Mutating a minibinder against a NifU family protein

The target is the SUF system FeS assembly protein, NifU family, from Thermotogota.

Target sequence: MSVEDLYSEFILYHYKNSPYKGVLEDATNDEEGKNLSCGDQIHVYVKFNDNKIETISFDGHGCAISMASASIMAETLSGKSVEEARLIMEEFFKMLKGENHNLDILGDAAIFDNVKRFPMRVKCASLAWRTLERIIDEREQKKAGE

Starting binder sequence: HRRSRRDRFRREFRERIRRKLREILADGDNSDFDWEAIERFLRSRRRGRPLAAIIIRILEYREDQ

Structure prediction before any mutation:
């Protein structure tokens, strides 16, 4: 068994077995994301409770990296405050850009450091996280306009 | 219900990844890597320890060789 097989196992186990996949019937917010380059399609569901992300789930279809990234995002950010989630998301995007980042707060999302040199894989890894960013941004805009 | 299924997934996933790391150690070419540091990590039951960080460090060693 090689180390590359271990990386693949990490990705494939999430891809095949995610407990975060499925429509969230009690979601307060949702958004669709598409990777225009390859046709990956994801739908992200969030249940907010005040300033807390109570839970995240996702649905859709795409490559193993995009689906595993959605699963790991849901695992990492469910239960976090919106402020904590934004900090973690910022570190995730910095990691994918090759900038200095905090591995401790990224947890298992750090596995995607392996894709930063492959632009198409970076797009796959970022899809769910950019979709969640839009959900949070749109919710904050709506609250500010009320 | 959702929390219980998610907790079970995390435990099973971590055990599966840890088992595969032990298989690598058992088959291992020990010459190029600090297998004792990995073994100490695997014996540690510290909650929240990111298996991803270990895998990324292993891959970085392979790239630097």
């Amino acid at each position: 068994m090689s180390v590359e097989d271990l990386y693949s196992e990490f990705i494939l186990y999430h891809y095949k077995n995610s407990p975060y996949k499925g429509v969230l019937e009690d979601a307060t917010n949702d958004e669709e994301g598409k990777n225009l380059s390859c046709g990956d399609q994801i739908h992200v569901y969030v249940k907010f409770n005040d300033n807390k992300i109570e839970t995240i789930s996702f649905d859709g279809h795409g490559c193993a990296i995009s689906m595993a990234s959605a699963s790991i995002m849901a695992e990492t950010l469910s239960g976090k405050s919106v402020e904590e989630a934004r900090l973690i998301m910022e570190e995730f995007f910095k990691m994918l850009k090759g900038e200095n980042h905090n591995l401790d707060i990224l947890g298992d999302a750090a596995i995607f450091d392996n894709v930063k040199r492959f632009p198409m894989r970076v797009k796959c890894a970022s899809l769910a996280w950019r979709t969640l960013e839009r959900i949070i941004d749109e919710r904050e805009q709506k609250k500010a306009g009320e | 219900h959702r929390r219980s299924r998610r907790d079970r997934f995390r435990r099973e996933f971590r055990e599966r990844i840890r088992r595969k790391l032990r298989e690598i150690l058992a088959d291992g070419d020990n010459s190029d890597f600090d297998w004792e540091a990995i073994e100490r990590f695997l014996r540690s039951r510290r909650r929240g320890r990111p298996l991803a960080a270990i895998i990324i460090r292993i891959l970085e060693y392979r790239e630097d060789q």

All structures and binding effects here are computed predictions, not measurements.

What does R5L/R16Y do to the starting binder's affinity for the target?

Prediction: Nothing meaningful; affinity holds steady. In the binder's first helix, R16 forms a salt bridge with target E9 and lies against target Y13. Tyrosine keeps both neighbors and hydrogen-bonds to E9 instead, plausibly an even trade. Binder position 5 only grazes target P19 either way. The starting design stays.

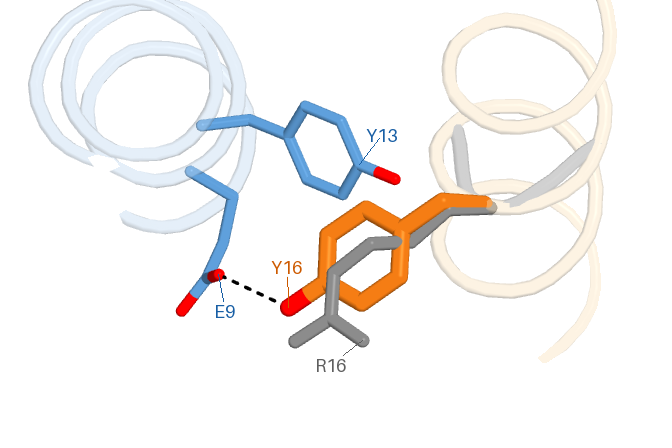
R16Y beside target E9 and Y13, with the old side chain gray, the new one orange and target residues blue. Each close-up shows one of several predicted models, with close polar atoms joined by dashes; a bond that most other predictions lack is treated as absent in the text.

If we introduce F9S/R16Y/A52L, should we expect the binder to improve?

Prediction: No, expect a steep decline. The mutant cannot be placed reliably and is dropped. Binder F9 had rested against target Y13, H14, N17 and P19, and A52, in the third helix, against target F10, D108, A110 and I111. Serine may leave a gap, or leucine may crowd a tight spot.

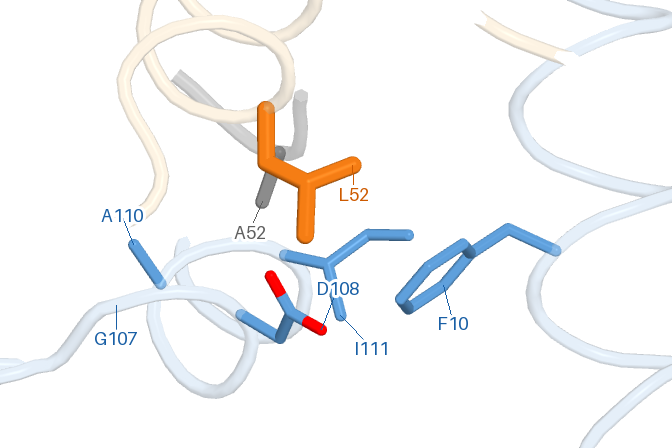
A52L among target F10, D108, A110 and I111.

Weaker or stronger: the binder with R16Y/I17M/R45H?

Prediction: Stronger. In the first helix, M17 keeps isoleucine's contacts with target L6 and F10 and also reaches E9, to which binder Y16 hydrogen-bonds. Loop position 45 has no stable contact before or after. Methionine's longer, flexible chain may fit this surface better, though its effect is not isolated. All three mutations are carried forward.

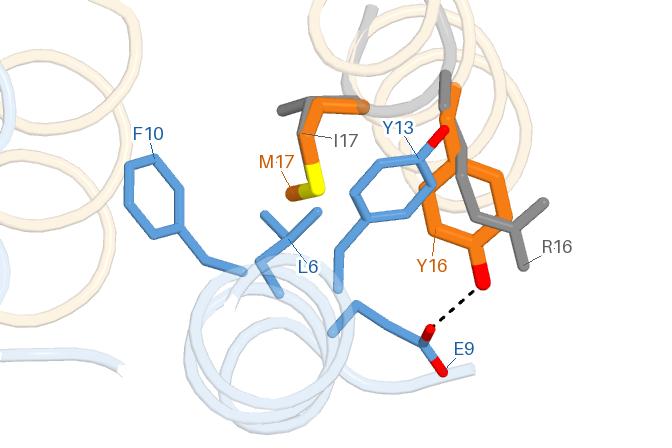
I17M and R16Y with target L6, E9, F10 and Y13.

Would R6P/E12R/I24V bind the target any differently from the best design so far?

Prediction: No, essentially no differently. All three sit in the first helix. Proline keeps target Y20 but gives up arginine's contact with P19 and its hydrogen bonds to target T55 and the I56 backbone. Valine loses target S2 while retaining M1, V3 and L6, and position 12 still skims target Y13. A new hydrogen bond from binder D27 to the target's M1 backbone may compensate. Nothing is kept.

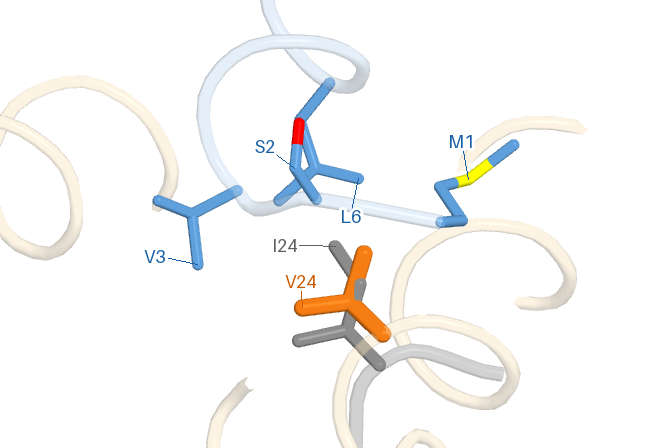
I24V beside target M1, S2, V3 and L6.

What is the impact of R5N/L21H/N30L on binding strength?

Prediction: It decreases sharply. No dependable bound structure emerges, and the mutant is discarded. Binder R5 had hydrogen-bonded to the backbone of target P19, while L21 brushed target L6 and loop residue N30 brushed target M1 and V3. Polar histidine may suit the nonpolar surroundings of position 21 poorly, but these light contacts do not explain so large a loss.

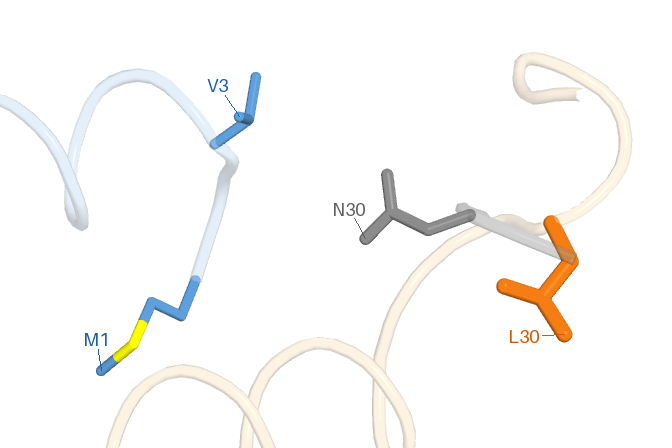
N30L near target M1 and V3.

What does R14Y/P50G/A53H do to the binder's affinity?

Prediction: Raises it. Binder R14 and A53 had no lasting target contact. Now Y14 leans on target D108 and hydrogen-bonds to it, while H53, in the third helix, meets target L103 and D104 and bonds to the L103 backbone. In the loop, P50 had touched target G107; G50 makes a backbone hydrogen bond to target D113. The binder shifts, perhaps helped by glycine's flexibility. All three are kept and share the credit.

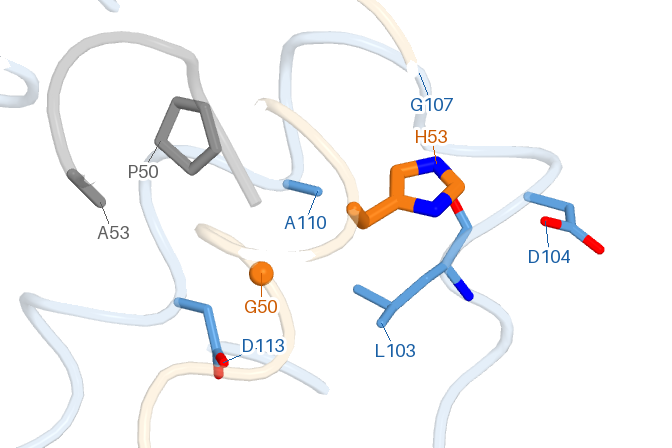
P50G and A53H with target L103, D104, G107 and D113, the old binder overlaid on the new pose.

Should we expect R6P/F13T to improve the binder?

Prediction: No, expect a decline. Binder F13, in the first helix, nestles among target F10, Y13 and H14, and the smaller threonine no longer reaches H14. Proline again loses target P19 and T55. Since an earlier mutant tolerates R6P, the missing aromatic ring is the likelier cause. Neither is kept.

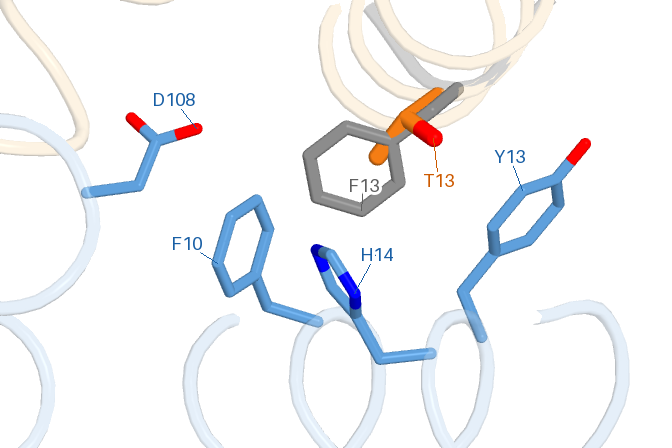
F13T facing target F10, Y13 and H14.

Weaker or stronger: the binder with R6P/E12R?

Prediction: Neither. Binder P6 holds only target Y20, and reversing the charge at position 12 leaves its glancing contact with target Y13 unchanged. The hydrogen bond from binder R6 to target T55 thus looks dispensable, which further implicates F13T in the previous decline. The best design so far stands.

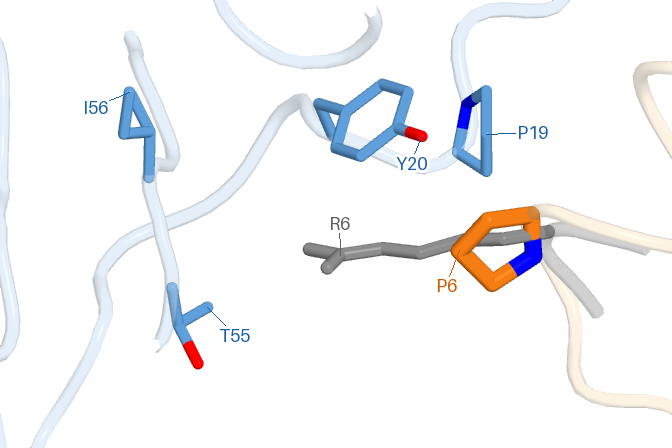
R6P beside target P19, Y20, T55 and I56.

Would R5L/I54L bind any differently from the best design so far?

Prediction: Yes, more strongly. Binder L5 gives up arginine's hydrogen bond to the target's P19 backbone. In the third helix, I54 had lain against target F10, D108, A110 and I111, whereas L54 has no persistent contact. The binder resettles: A52 gains target F10, I24 and F33 gain target V3, and G50 loses its bond to target D113. The local losses do not explain the gain, so the new seating may be responsible. Both mutations are carried forward.

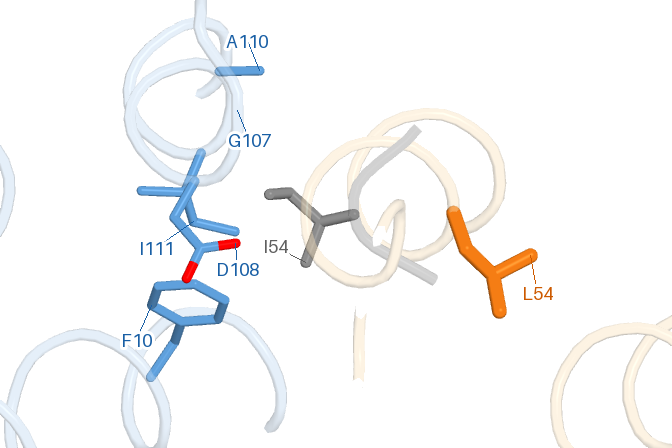
I54L with target F10, D108, A110 and I111.

How does E12R/F13T/D27E affect binding strength?

Prediction: It decreases. Threonine again falls short of target H14, and as the binder moves, its R6 loses target P19 and T55. Position 12 stays peripheral. Loop residue E27 adds a hydrogen bond to the target's M1 backbone, apparently too little to offset the lost ring. The mutant is set aside.

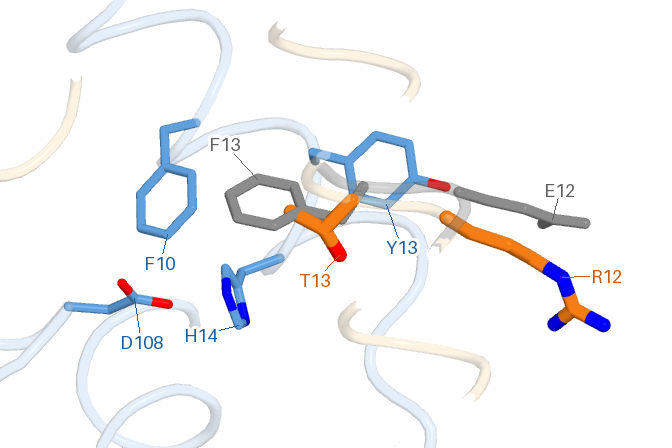
F13T and E12R near target F10, Y13 and H14.

What does L21Q/D27N/I55V do to affinity?

Prediction: Lowers it greatly. The bound arrangement becomes uncertain, and nothing is kept. Binder L21 had pressed against target L6, and I55, in the third helix, against target L6, F10 and I111; D27 scarcely met target M1. Making one hydrophobic side chain polar and shortening another may undermine the cover over this nonpolar patch.

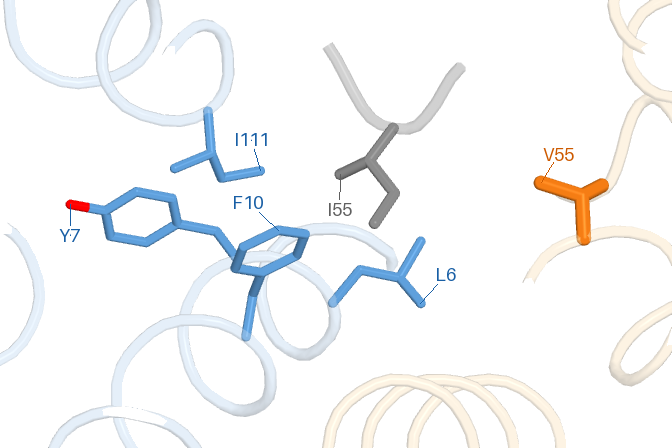
I55V with target L6, Y7, F10 and I111, the mutant overlaid on the earlier design's pose.

If we introduce F13T/I24V, should the binder improve?

Prediction: No, expect a decline. Binder V24 retains isoleucine's contacts with target M1, S2, V3 and L6, but T13 loses target H14, the pose moves, and binder L21 leaves target L6. F13T is the recurring feature of this decline and two earlier ones, suggesting that the target's aromatic cluster needs a larger partner. Neither mutation is adopted.

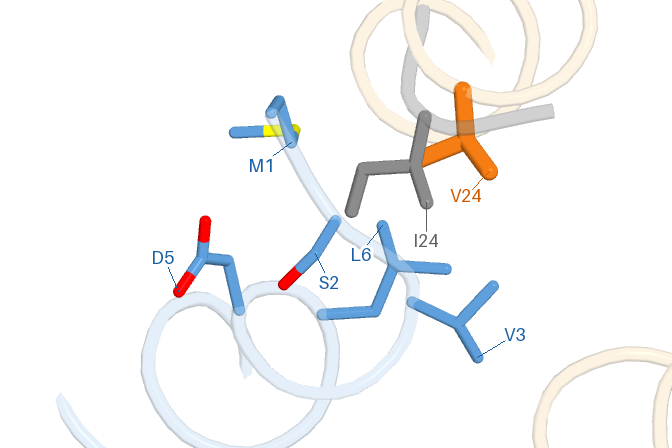
I24V among target M1, S2, V3, D5 and L6.

Weaker or stronger: the binder with R2N/R10W/F13Y?

Prediction: Much weaker. This first-helix mutant yields no trustworthy complex and is dropped. Binder R2 had only skimmed target L24, D26 and T55, and R10 target Y20 and E75. Bulky tryptophan may not fit, or tyrosine's hydroxyl may be unwelcome among target F10, Y13 and H14; the effects cannot be separated.

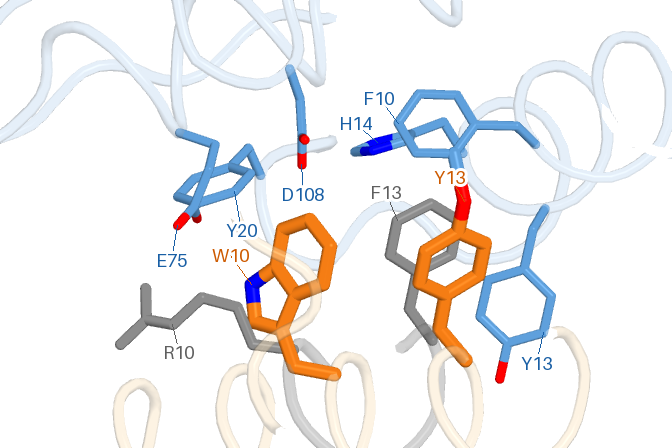
F13Y and R10W with target F10, Y13, H14, Y20 and E75.

Would I24V/F41L bind any differently from the best design so far?

Prediction: Yes, more weakly. Binder V24 loses target S2. In the second helix, F41 had no regular target contact; L41 reaches target V3, but binder F33 and R62 let go of it. Phenylalanine may support the binder's own fold, although the shorter valine could also contribute. Neither is retained.

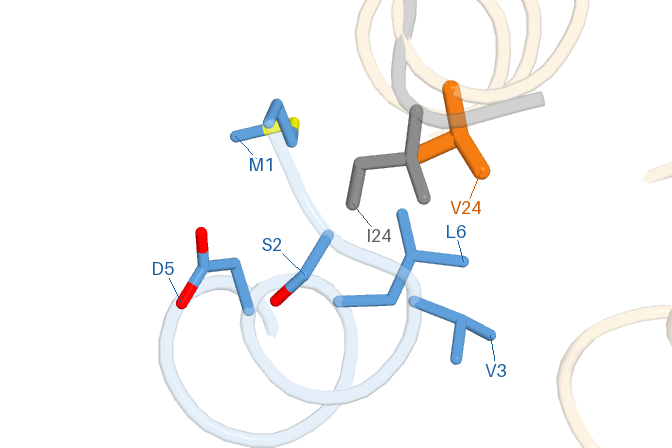
I24V next to target M1, S2, V3 and L6.

What is the impact of R6M/M17N/L59I on binding strength?

Prediction: It falls steeply. Binder M17 had fitted against target L6, E9 and F10, which the short, polar asparagine hardly reaches. In the third helix, I59 keeps target V3 but loses E4. Binder M6 lacks the hydrogen bond to target T55, a loss tolerated earlier, so positions 17 and 59 are the likelier causes. The mutant is discarded.

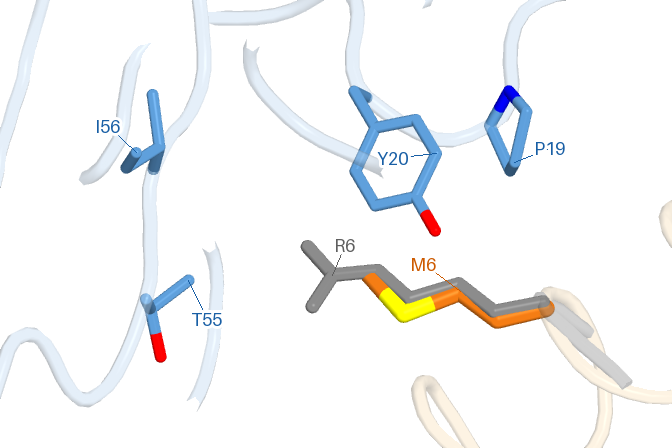
R6M beside target P19, Y20 and T55.

What does R6P/F41L do to the binder's affinity?

Prediction: Lowers it. Proline again keeps only target Y20. Binder L41 meets target V3, but binder L21, I56 and L59 lose target L6, N114 and V3, respectively. With R6P tolerated in earlier designs, suspicion falls on F41L, which may disturb how the helices sit together. The best design so far is unchanged.

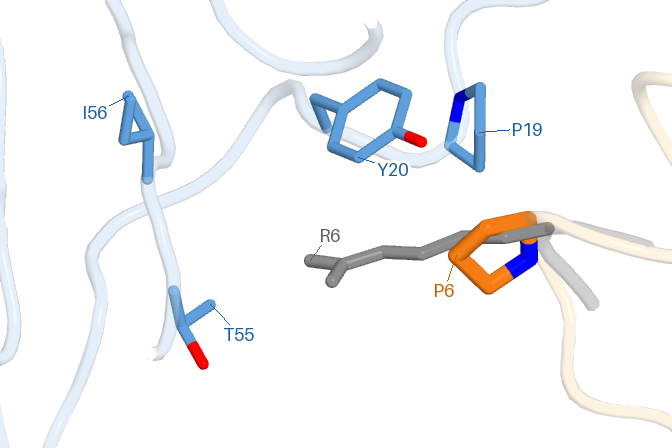
R6P with target P19, Y20, T55 and I56.

Should we expect an improvement from L21V/L59Y/E63P?

Prediction: No, expect a large decline. Binder V21 still touches target L6, but the third helix loosens its hold. Y59 loses leucine's contacts with target V3 and E4, P63 loses glutamate's salt bridge to target R117, and binder I56 leaves target I111 and N114. Tyrosine's bulk or proline's tendency to break helices could be responsible. None is kept.

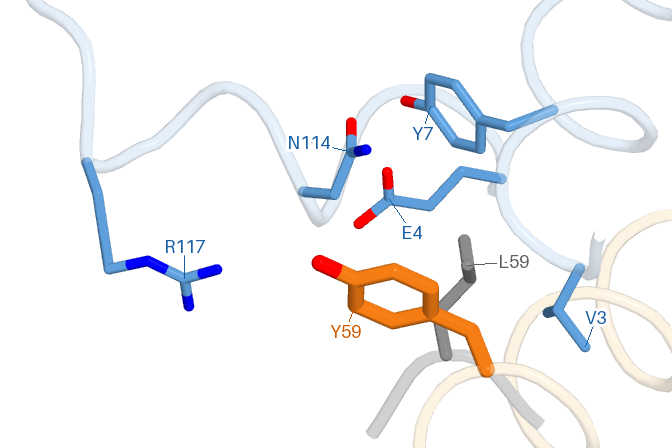
L59Y with target V3, E4, Y7, N114 and R117.

Weaker or stronger: the binder with R6P/E12K/M17L?

Prediction: Much weaker. Binder L17 keeps target E9 and F10 but misses L6, and binder F33 loses target V3. P6 keeps only target Y20, and K12 just grazes target Y13. Because the similar R6P/E12R is neutral in an earlier design, M17L is the main suspect: branched leucine may lack methionine's reach. The mutant is dropped.

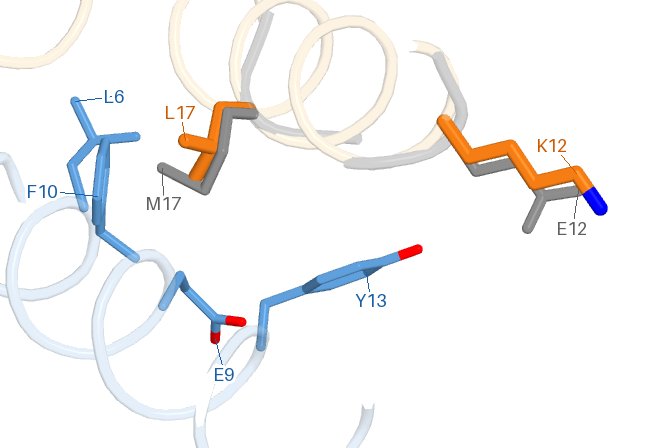
M17L and E12K beside target L6, E9, F10 and Y13.

The best design overall carries R5L/R14Y/R16Y/I17M/R45H/P50G/A53H/I54L. It is predicted to bind far better than the start, and its interface is modelled with confidence.

Final binder sequence: HRRSLRDRFRREFYEYMRRKLREILADGDNSDFDWEAIERFLRSHRRGRGLAHLIIRILEYREDQ

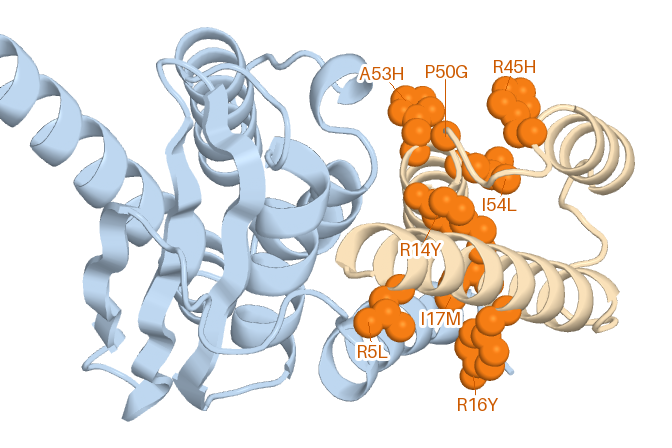
The whole final complex, with the target pale blue, the binder pale orange and side chains that differ from the start as orange spheres.

The predictions favor hydrophobic cover over target V3, L6, F10 and I111. The binder supplies it with long, flexible M17 and aliphatic L21 and I24 in the first helix, and with small A52 and aliphatic I55, I56 and L59 in the third. Phenylalanines at binder positions 9 and 13 suit the rings of target Y13 and H14. Around this core, the favored design has tyrosines at 14 and 16 hydrogen-bonding to target D108 and E9, H53 against target L103, and E63 paired with target R117. Binder positions 6 and 12 appear more forgiving.

The predictions argue against threonine at binder position 13, asparagine or leucine at 17, and leucine at 41, even though F41 makes no steady target contact. Polar residues at 21 and replacements for L59 also appear only in mutants predicted to bind far more weakly. Because every mutant combines changes, these preferences are inferences, firmest where the same mutation fares alike with different partners.